Side-chain changes in a minibinder against an Enterobacteriaceae zinc-ribbon domain-containing protein

The surface covered by this binder was built largely from strands and loops near the amino terminus of the target, a zinc-ribbon domain-containing protein from Enterobacteriaceae. Aromatic and aliphatic side chains lay there beside an acidic stretch of helix. The 93-residue minibinder met them with its third and fourth helices and the neighbouring loops. All structures were modelled, so every effect on binding described here is a prediction rather than a measurement.

Target sequence: MRMLKCHLANNREGHFVTADEAMSEPGQVWSCASCGCRLVLHAGSSGDPAWFEHDQRSVAQHVLMNCAWLDPEVKAEARHRKLRSIIGGLDAPVTVRSWYCVWCGDHYKGRKYCPRCETGIYSIEDTDAGNP

Starting binder: SLERLIREAIEVASKAKRGDKKINRKVERLVERIIKELERRGYYNYIPQLSLLLGKYEFITRSKKKDEKEFERVKRQTRHMLNLALEFVSSLN

Each mutant was compared with the parent sequence, meaning the best design up to that point. The first changed glutamine 49 to methionine in binder helix 3. The glutamine had rested against target His7, Leu8 and Trp69 and hydrogen-bonded to the tryptophan. Predicted binding was reduced. Methionine still reached His7 and Leu8 but lost Trp69, suggesting that the polar link to that ring mattered.

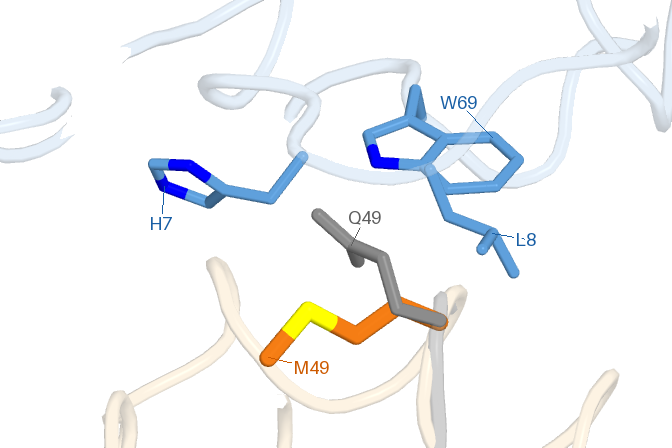
Glutamine 49 to methionine, with the old binder laid onto the new pose, the old side chain in gray, the new in orange, and target His7, Leu8 and Trp69 in blue. The close-ups each come from a single predicted structure, whose polar contacts are dashed; the description keeps to bonds found in a majority of the models.

Changing glutamine 49 to isoleucine put a branched hydrocarbon at the same site. This mutant ranked far worse and could not be placed reliably on the target. Isoleucine has no hydrogen-bonding group on its side chain, and its branching may have been harder to accommodate than flexible methionine.

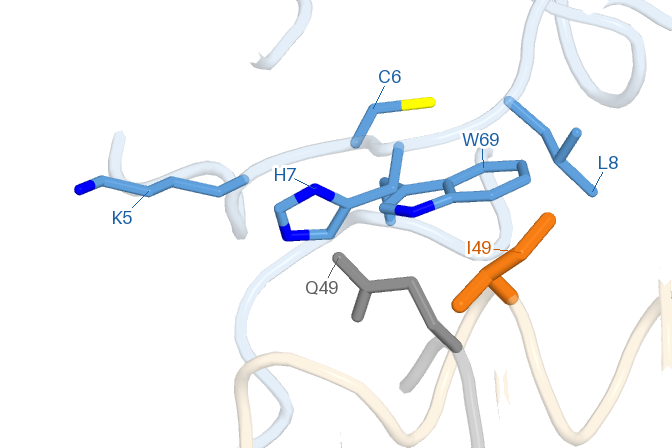
Glutamine 49 to isoleucine, with target Lys5, Cys6, His7, Leu8 and Trp69.

One helical turn along, leucine 53 to phenylalanine replaced a side chain that lay against target Leu8 and Phe16. Predicted affinity fell sharply, and no dependable binding orientation emerged. The ring may have been too bulky for the space that leucine filled.

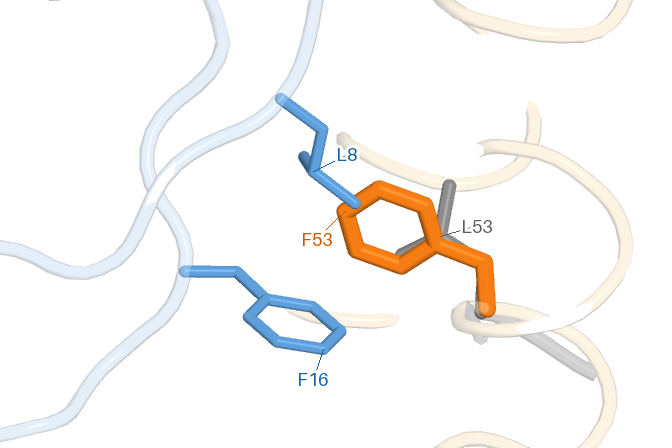
Leucine 53 to phenylalanine, laid onto the parent's pose beside target Leu8 and Phe16.

In helix 4, leucine 84 to serine shortened the residue that touched target Pro49. The mutant was a poorer predicted binder. Serine made no lasting contact, and binder Met81 also lost its packing against target Thr18, so the leucine probably helped seat this part of the helix.

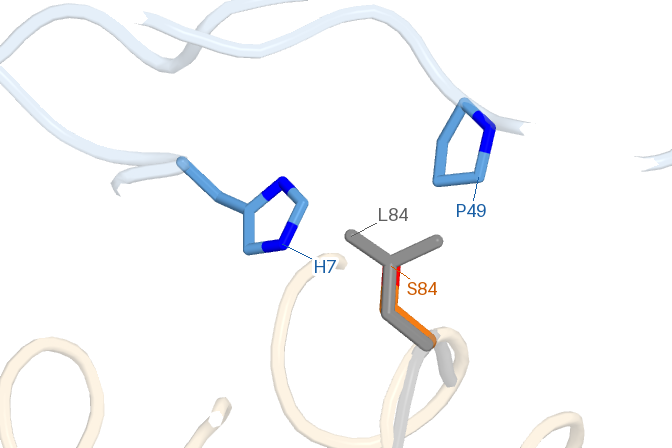
Leucine 84 to serine, with target His7 and Pro49.

Leucine 52 to aspartate introduced a charge where helix 3 had packed against target Phe16, Trp69 and Ile121. Predicted binding was reduced. The binder moved, and aspartate retained only Phe16. A short carboxylate, costly to strip of water, was probably a poor match for these hydrophobic neighbours.

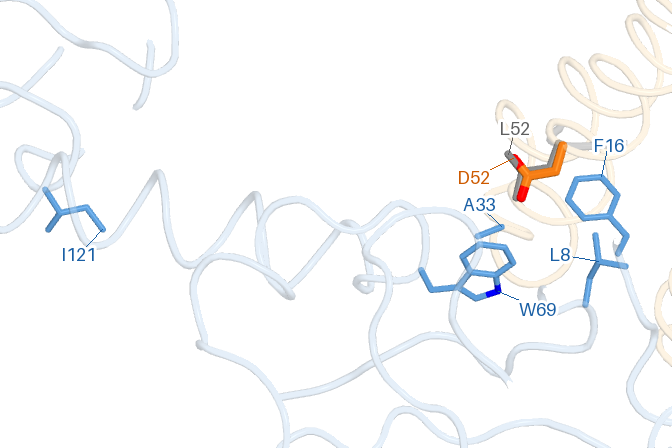
Leucine 52 to aspartate, with target Leu8, Phe16, Ala33, Trp69 and Ile121.

Leucine 53 to lysine exchanged the residue resting on target Leu8 and Phe16 for a longer, charged one. It ranked far worse, and the arrangement of the complex became uncertain. Taken with the phenylalanine mutant, this suggested a site sensitive to both shape and polarity.

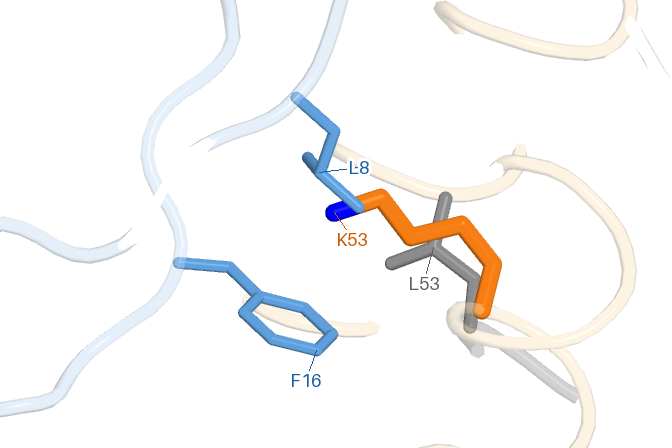
Leucine 53 to lysine, superposed on the parent's pose with target Leu8 and Phe16.

Glutamine 49 to leucine kept roughly the same bulk next to target His7, Leu8 and Trp69. Predicted affinity fell steeply. There was no trustworthy pose to inspect, but similar size apparently could not substitute for the polar amide.

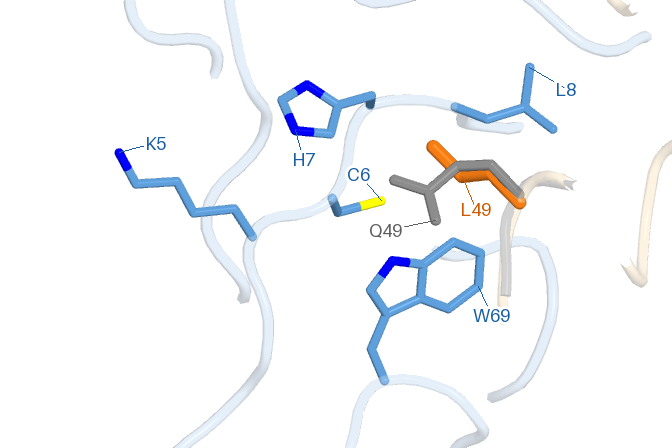
Glutamine 49 to leucine, laid onto the parent's pose near target His7, Leu8 and Trp69.

Aspartate 67 to asparagine neutralized a binder loop residue that only grazed target Trp103. Predicted binding was essentially unchanged, and the mutation was not kept. Asparagine packed against Trp103, and binder Lys65 gained a hydrogen bond to that residue's backbone, but these additions brought no evident benefit.

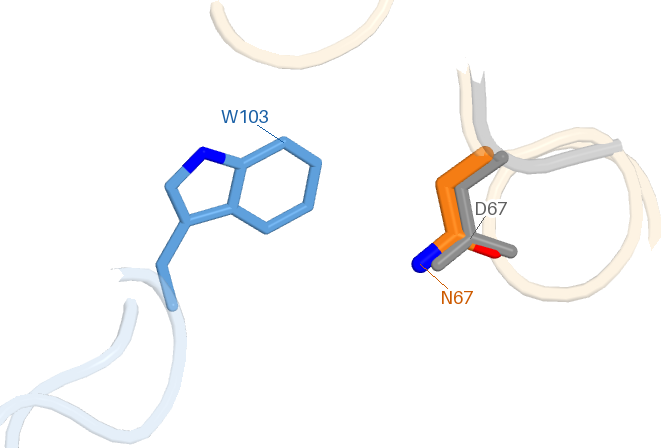
Aspartate 67 to asparagine, beside target Trp103.

Glutamine 49 to arginine placed a long, positive side chain where the amide had met target His7, Leu8 and Trp69. The result was a far poorer predicted binder with no convincing docked position. Arginine can donate hydrogen bonds, so polarity alone seemed insufficient, and its length or charge may have been the obstacle.

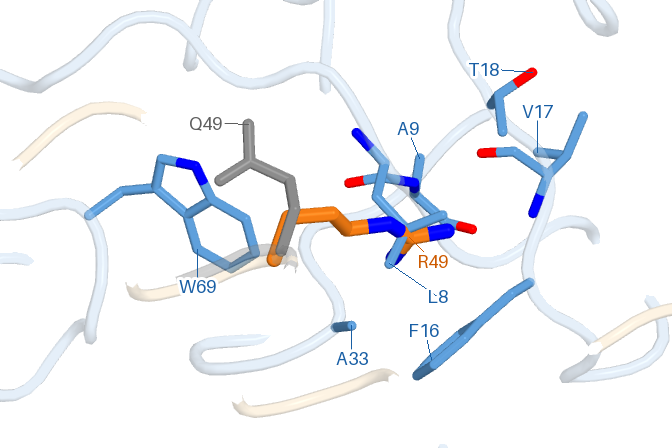
Glutamine 49 to arginine, superposed on the parent's pose among target residues including Leu8, Phe16, Thr18 and Trp69.

Leucine 52 to methionine substituted an unbranched side chain at the contact with target Phe16, Trp69 and Ile121. Predicted binding was greatly improved, and this mutant became the parent sequence. The binder shifted, with methionine keeping Phe16 and Trp69, leaving Ile121 and reaching target Ala33 and Ser34. Its reach and flexibility probably allowed a closer fit while preserving the nonpolar character that aspartate had lacked.

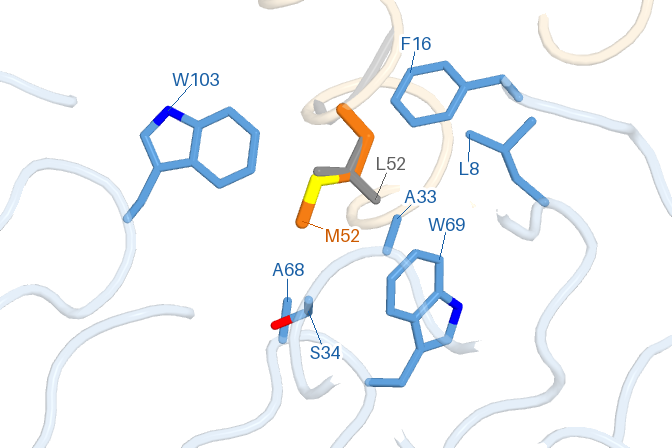
Leucine 52 to methionine, with the old binder laid onto the new pose near target Phe16, Ala33, Ser34 and Trp69.

On this Met52 background, arginine 73 to tyrosine altered a helix 4 residue that hydrogen-bonded to the backbone of target Phe16. The mutant ranked worse. Tyrosine instead packed against and hydrogen-bonded to target Glu21, and the binder changed position. The new pairing apparently did not make up for the lost backbone bond.

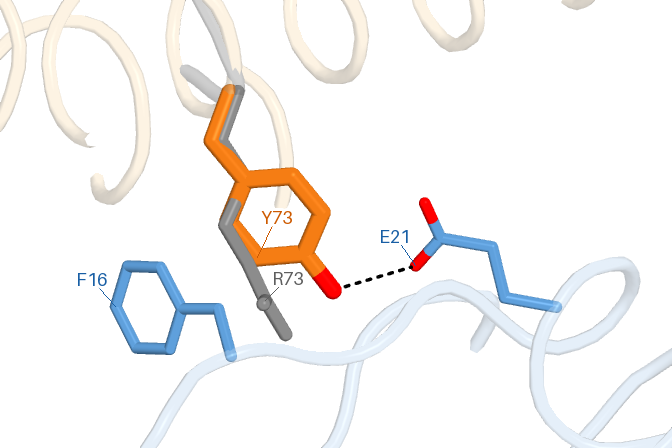
Arginine 73 to tyrosine, with the old binder laid onto the new pose beside target Phe16 and Glu21.

Proline 48 to methionine replaced a compact ring in helix 3 that nestled against target Leu4, Ala68 and Trp69. Predicted affinity fell a long way. Methionine touched target Trp103 instead, and binder Met81 lost contact with target Thr18. The longer side chain probably could not sit where the ring had.

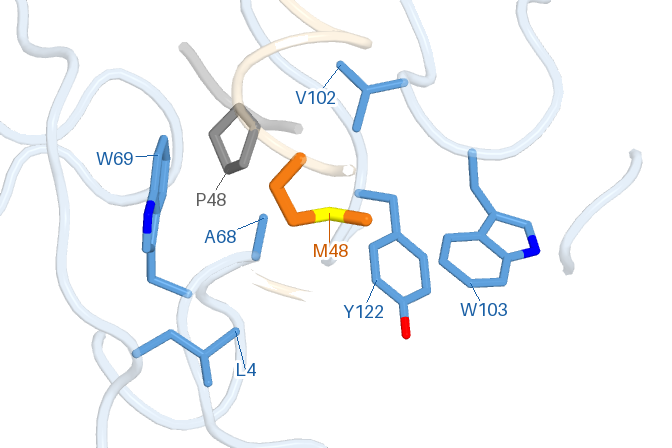
Proline 48 to methionine, with target residues including Leu4, Ala68, Trp69 and Trp103.

Serine 51 to tyrosine enlarged a helix 3 residue that merely brushed target Trp103. It ranked about the same, and serine stayed. Tyrosine found no stable partner, consistent with a position outside the main interface, although binder Met52 lost its contact with target Ala33.

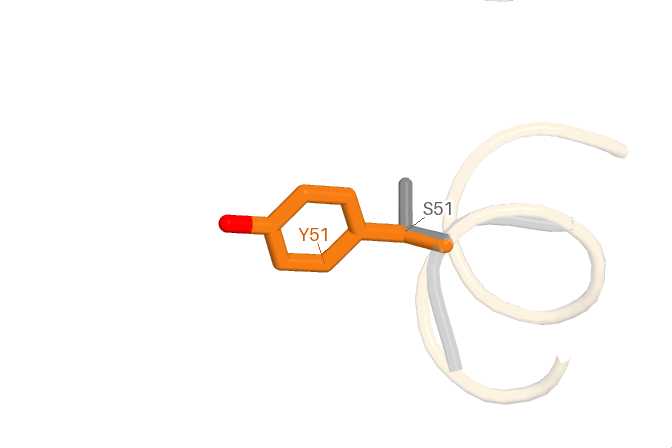
Serine 51 to tyrosine, with the old binder laid onto the new pose and no target residue near enough to draw.

Asparagine 45 to valine changed a binder loop residue that hydrogen-bonded to the backbone of target Lys5. Predicted binding was effectively unchanged, so the parent sequence stood. Valine only skimmed target Leu4, Lys5 and His7, implying that the hydrogen bond had contributed little.

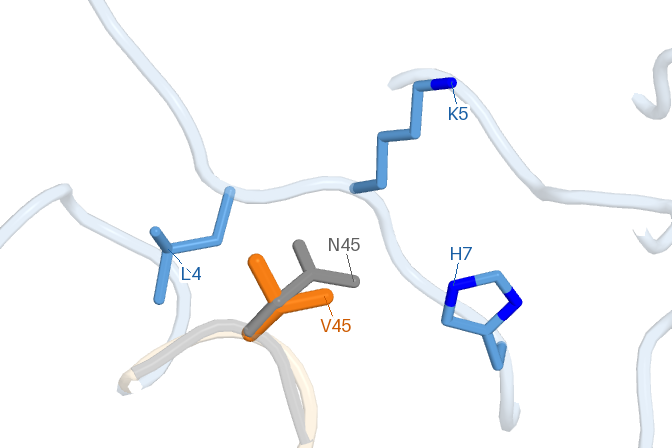
Asparagine 45 to valine, with target Leu4, Lys5 and His7.

Proline 48 to arginine put a flexible, charged residue in place of the ring lying on target Leu4, Ala68 and Trp69. Predicted binding was strongly reduced. Arginine kept Ala68 and Trp69 but lost Leu4 as the binder moved. With the methionine result, this pointed to a need for proline's compact shape or its restraint on the backbone.

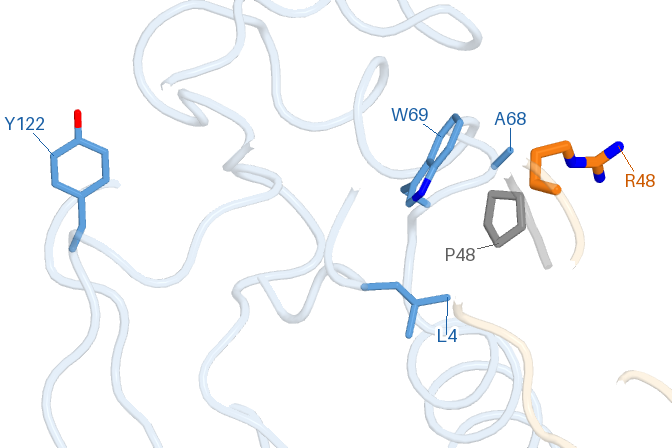
Proline 48 to arginine, with target Leu4, Ala68, Trp69 and Tyr122.

Glutamine 49 to aspartate shortened, and gave a negative charge to, the side chain that touched target His7 and Leu8 and bonded to Trp69. Predicted affinity rose, and Asp49 joined Met52 in the parent sequence. Aspartate preserved that packing and the Trp69 bond while adding hydrogen bonds to the His7 side chain and the backbone of His7 and Leu8. A short carboxylate is well suited to accepting bonds from backbone amides, which may explain why it fared better than the nonpolar residues or arginine.

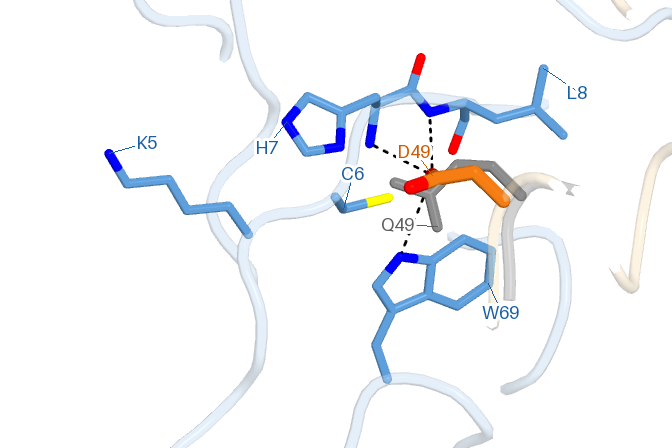
Glutamine 49 to aspartate, with target Lys5, Cys6, His7, Leu8 and Trp69.

In helix 4, glutamine 77 to tyrosine replaced a residue that lay against target Phe16 and Thr18 and hydrogen-bonded to Glu21 and the Phe16 backbone. This was a poorer predicted binder. Tyrosine retained those interactions and added packing against target Val17 and Glu21, so the contacts did not explain the loss.

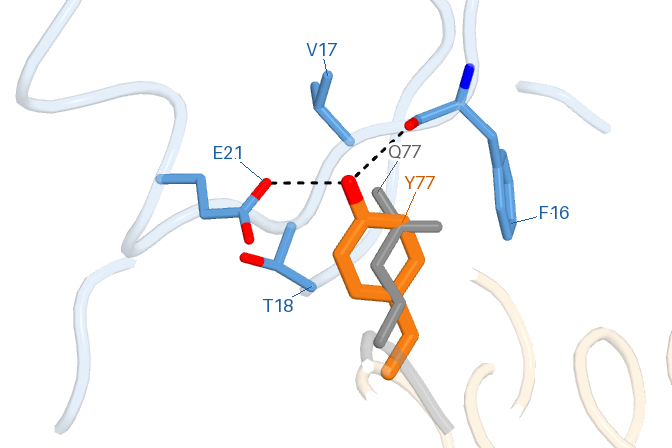
Glutamine 77 to tyrosine, with target Phe16, Val17, Thr18 and Glu21.

Lysine 56 to glutamate reversed the charge of a helix 3 residue that, in this parent, leaned only on target Phe16. Predicted affinity held about level, and lysine was retained. Glutamate made the same contact, probably through the methylene groups that both side chains share.

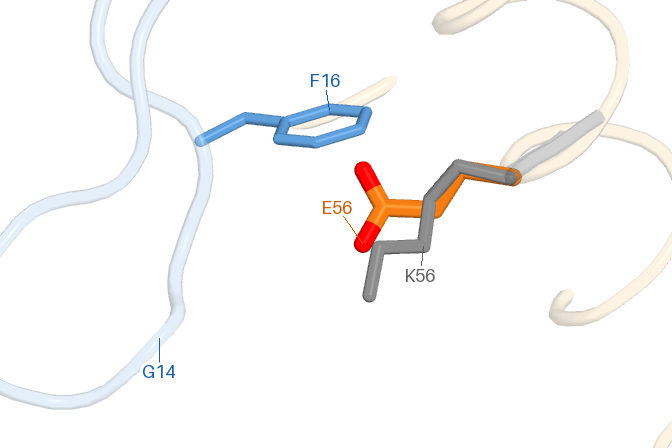
Lysine 56 to glutamate, with target Gly14 and Phe16.

Tyrosine 44 to isoleucine swapped an aromatic side chain for an aliphatic one where a binder loop covered target Leu4 and Pro72. The mutant ranked alongside its parent and was not carried forward. Isoleucine touched the same residues, suggesting that nonpolar bulk mattered more here than the ring or its hydroxyl.

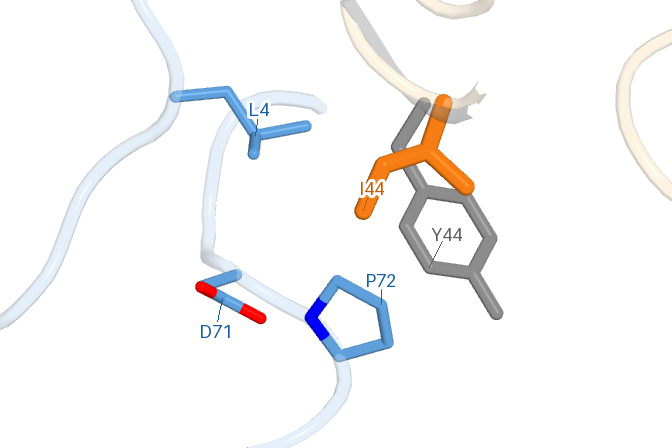
Tyrosine 44 to isoleucine, with target Leu4, Asp71 and Pro72.

The best design overall combined leucine 52 to methionine with glutamine 49 to aspartate. It ranked far better than the starting binder, and its interface was predicted with confidence.

Final binder: SLERLIREAIEVASKAKRGDKKINRKVERLVERIIKELERRGYYNYIPDLSMLLGKYEFITRSKKKDEKEFERVKRQTRHMLNLALEFVSSLN

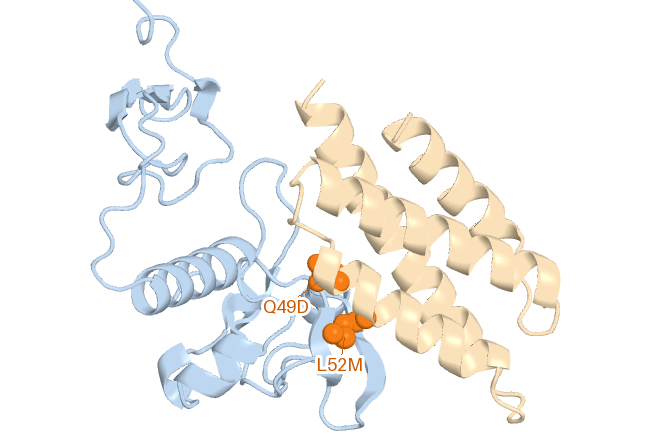
The whole final complex, with the target in pale blue, the binder in pale orange and the changed side chains, Asp49 and Met52, as orange spheres.

For this target, the predictions favored a closely fitted helix 3. That meant compact Pro48 against target Leu4, Ala68 and Trp69, and a short hydrogen-bond acceptor, Asp49, at target His7, Leu8 and Trp69. Flexible, nonpolar Met52 suited the patch around target Phe16, Ala33, Ser34 and Trp69, while Leu53 suited target Leu8 and Phe16. On helix 4, they favored keeping Arg73 and Gln77 bonded to the backbone of target Phe16, and Leu84 against target Pro49.

The predictions argued against long side chains at binder position 48, nonpolar residues or arginine at 49, aspartate at 52, phenylalanine or lysine at 53, tyrosine at 73 or 77, and a small polar residue at 84. Positions 44, 45, 51, 56 and 67 each tolerated the one substitution tried. Extra contacts alone did not ensure better predicted binding, which appeared to depend most on matching side-chain length and chemistry to the surface around target His7, Leu8, Phe16 and Trp69.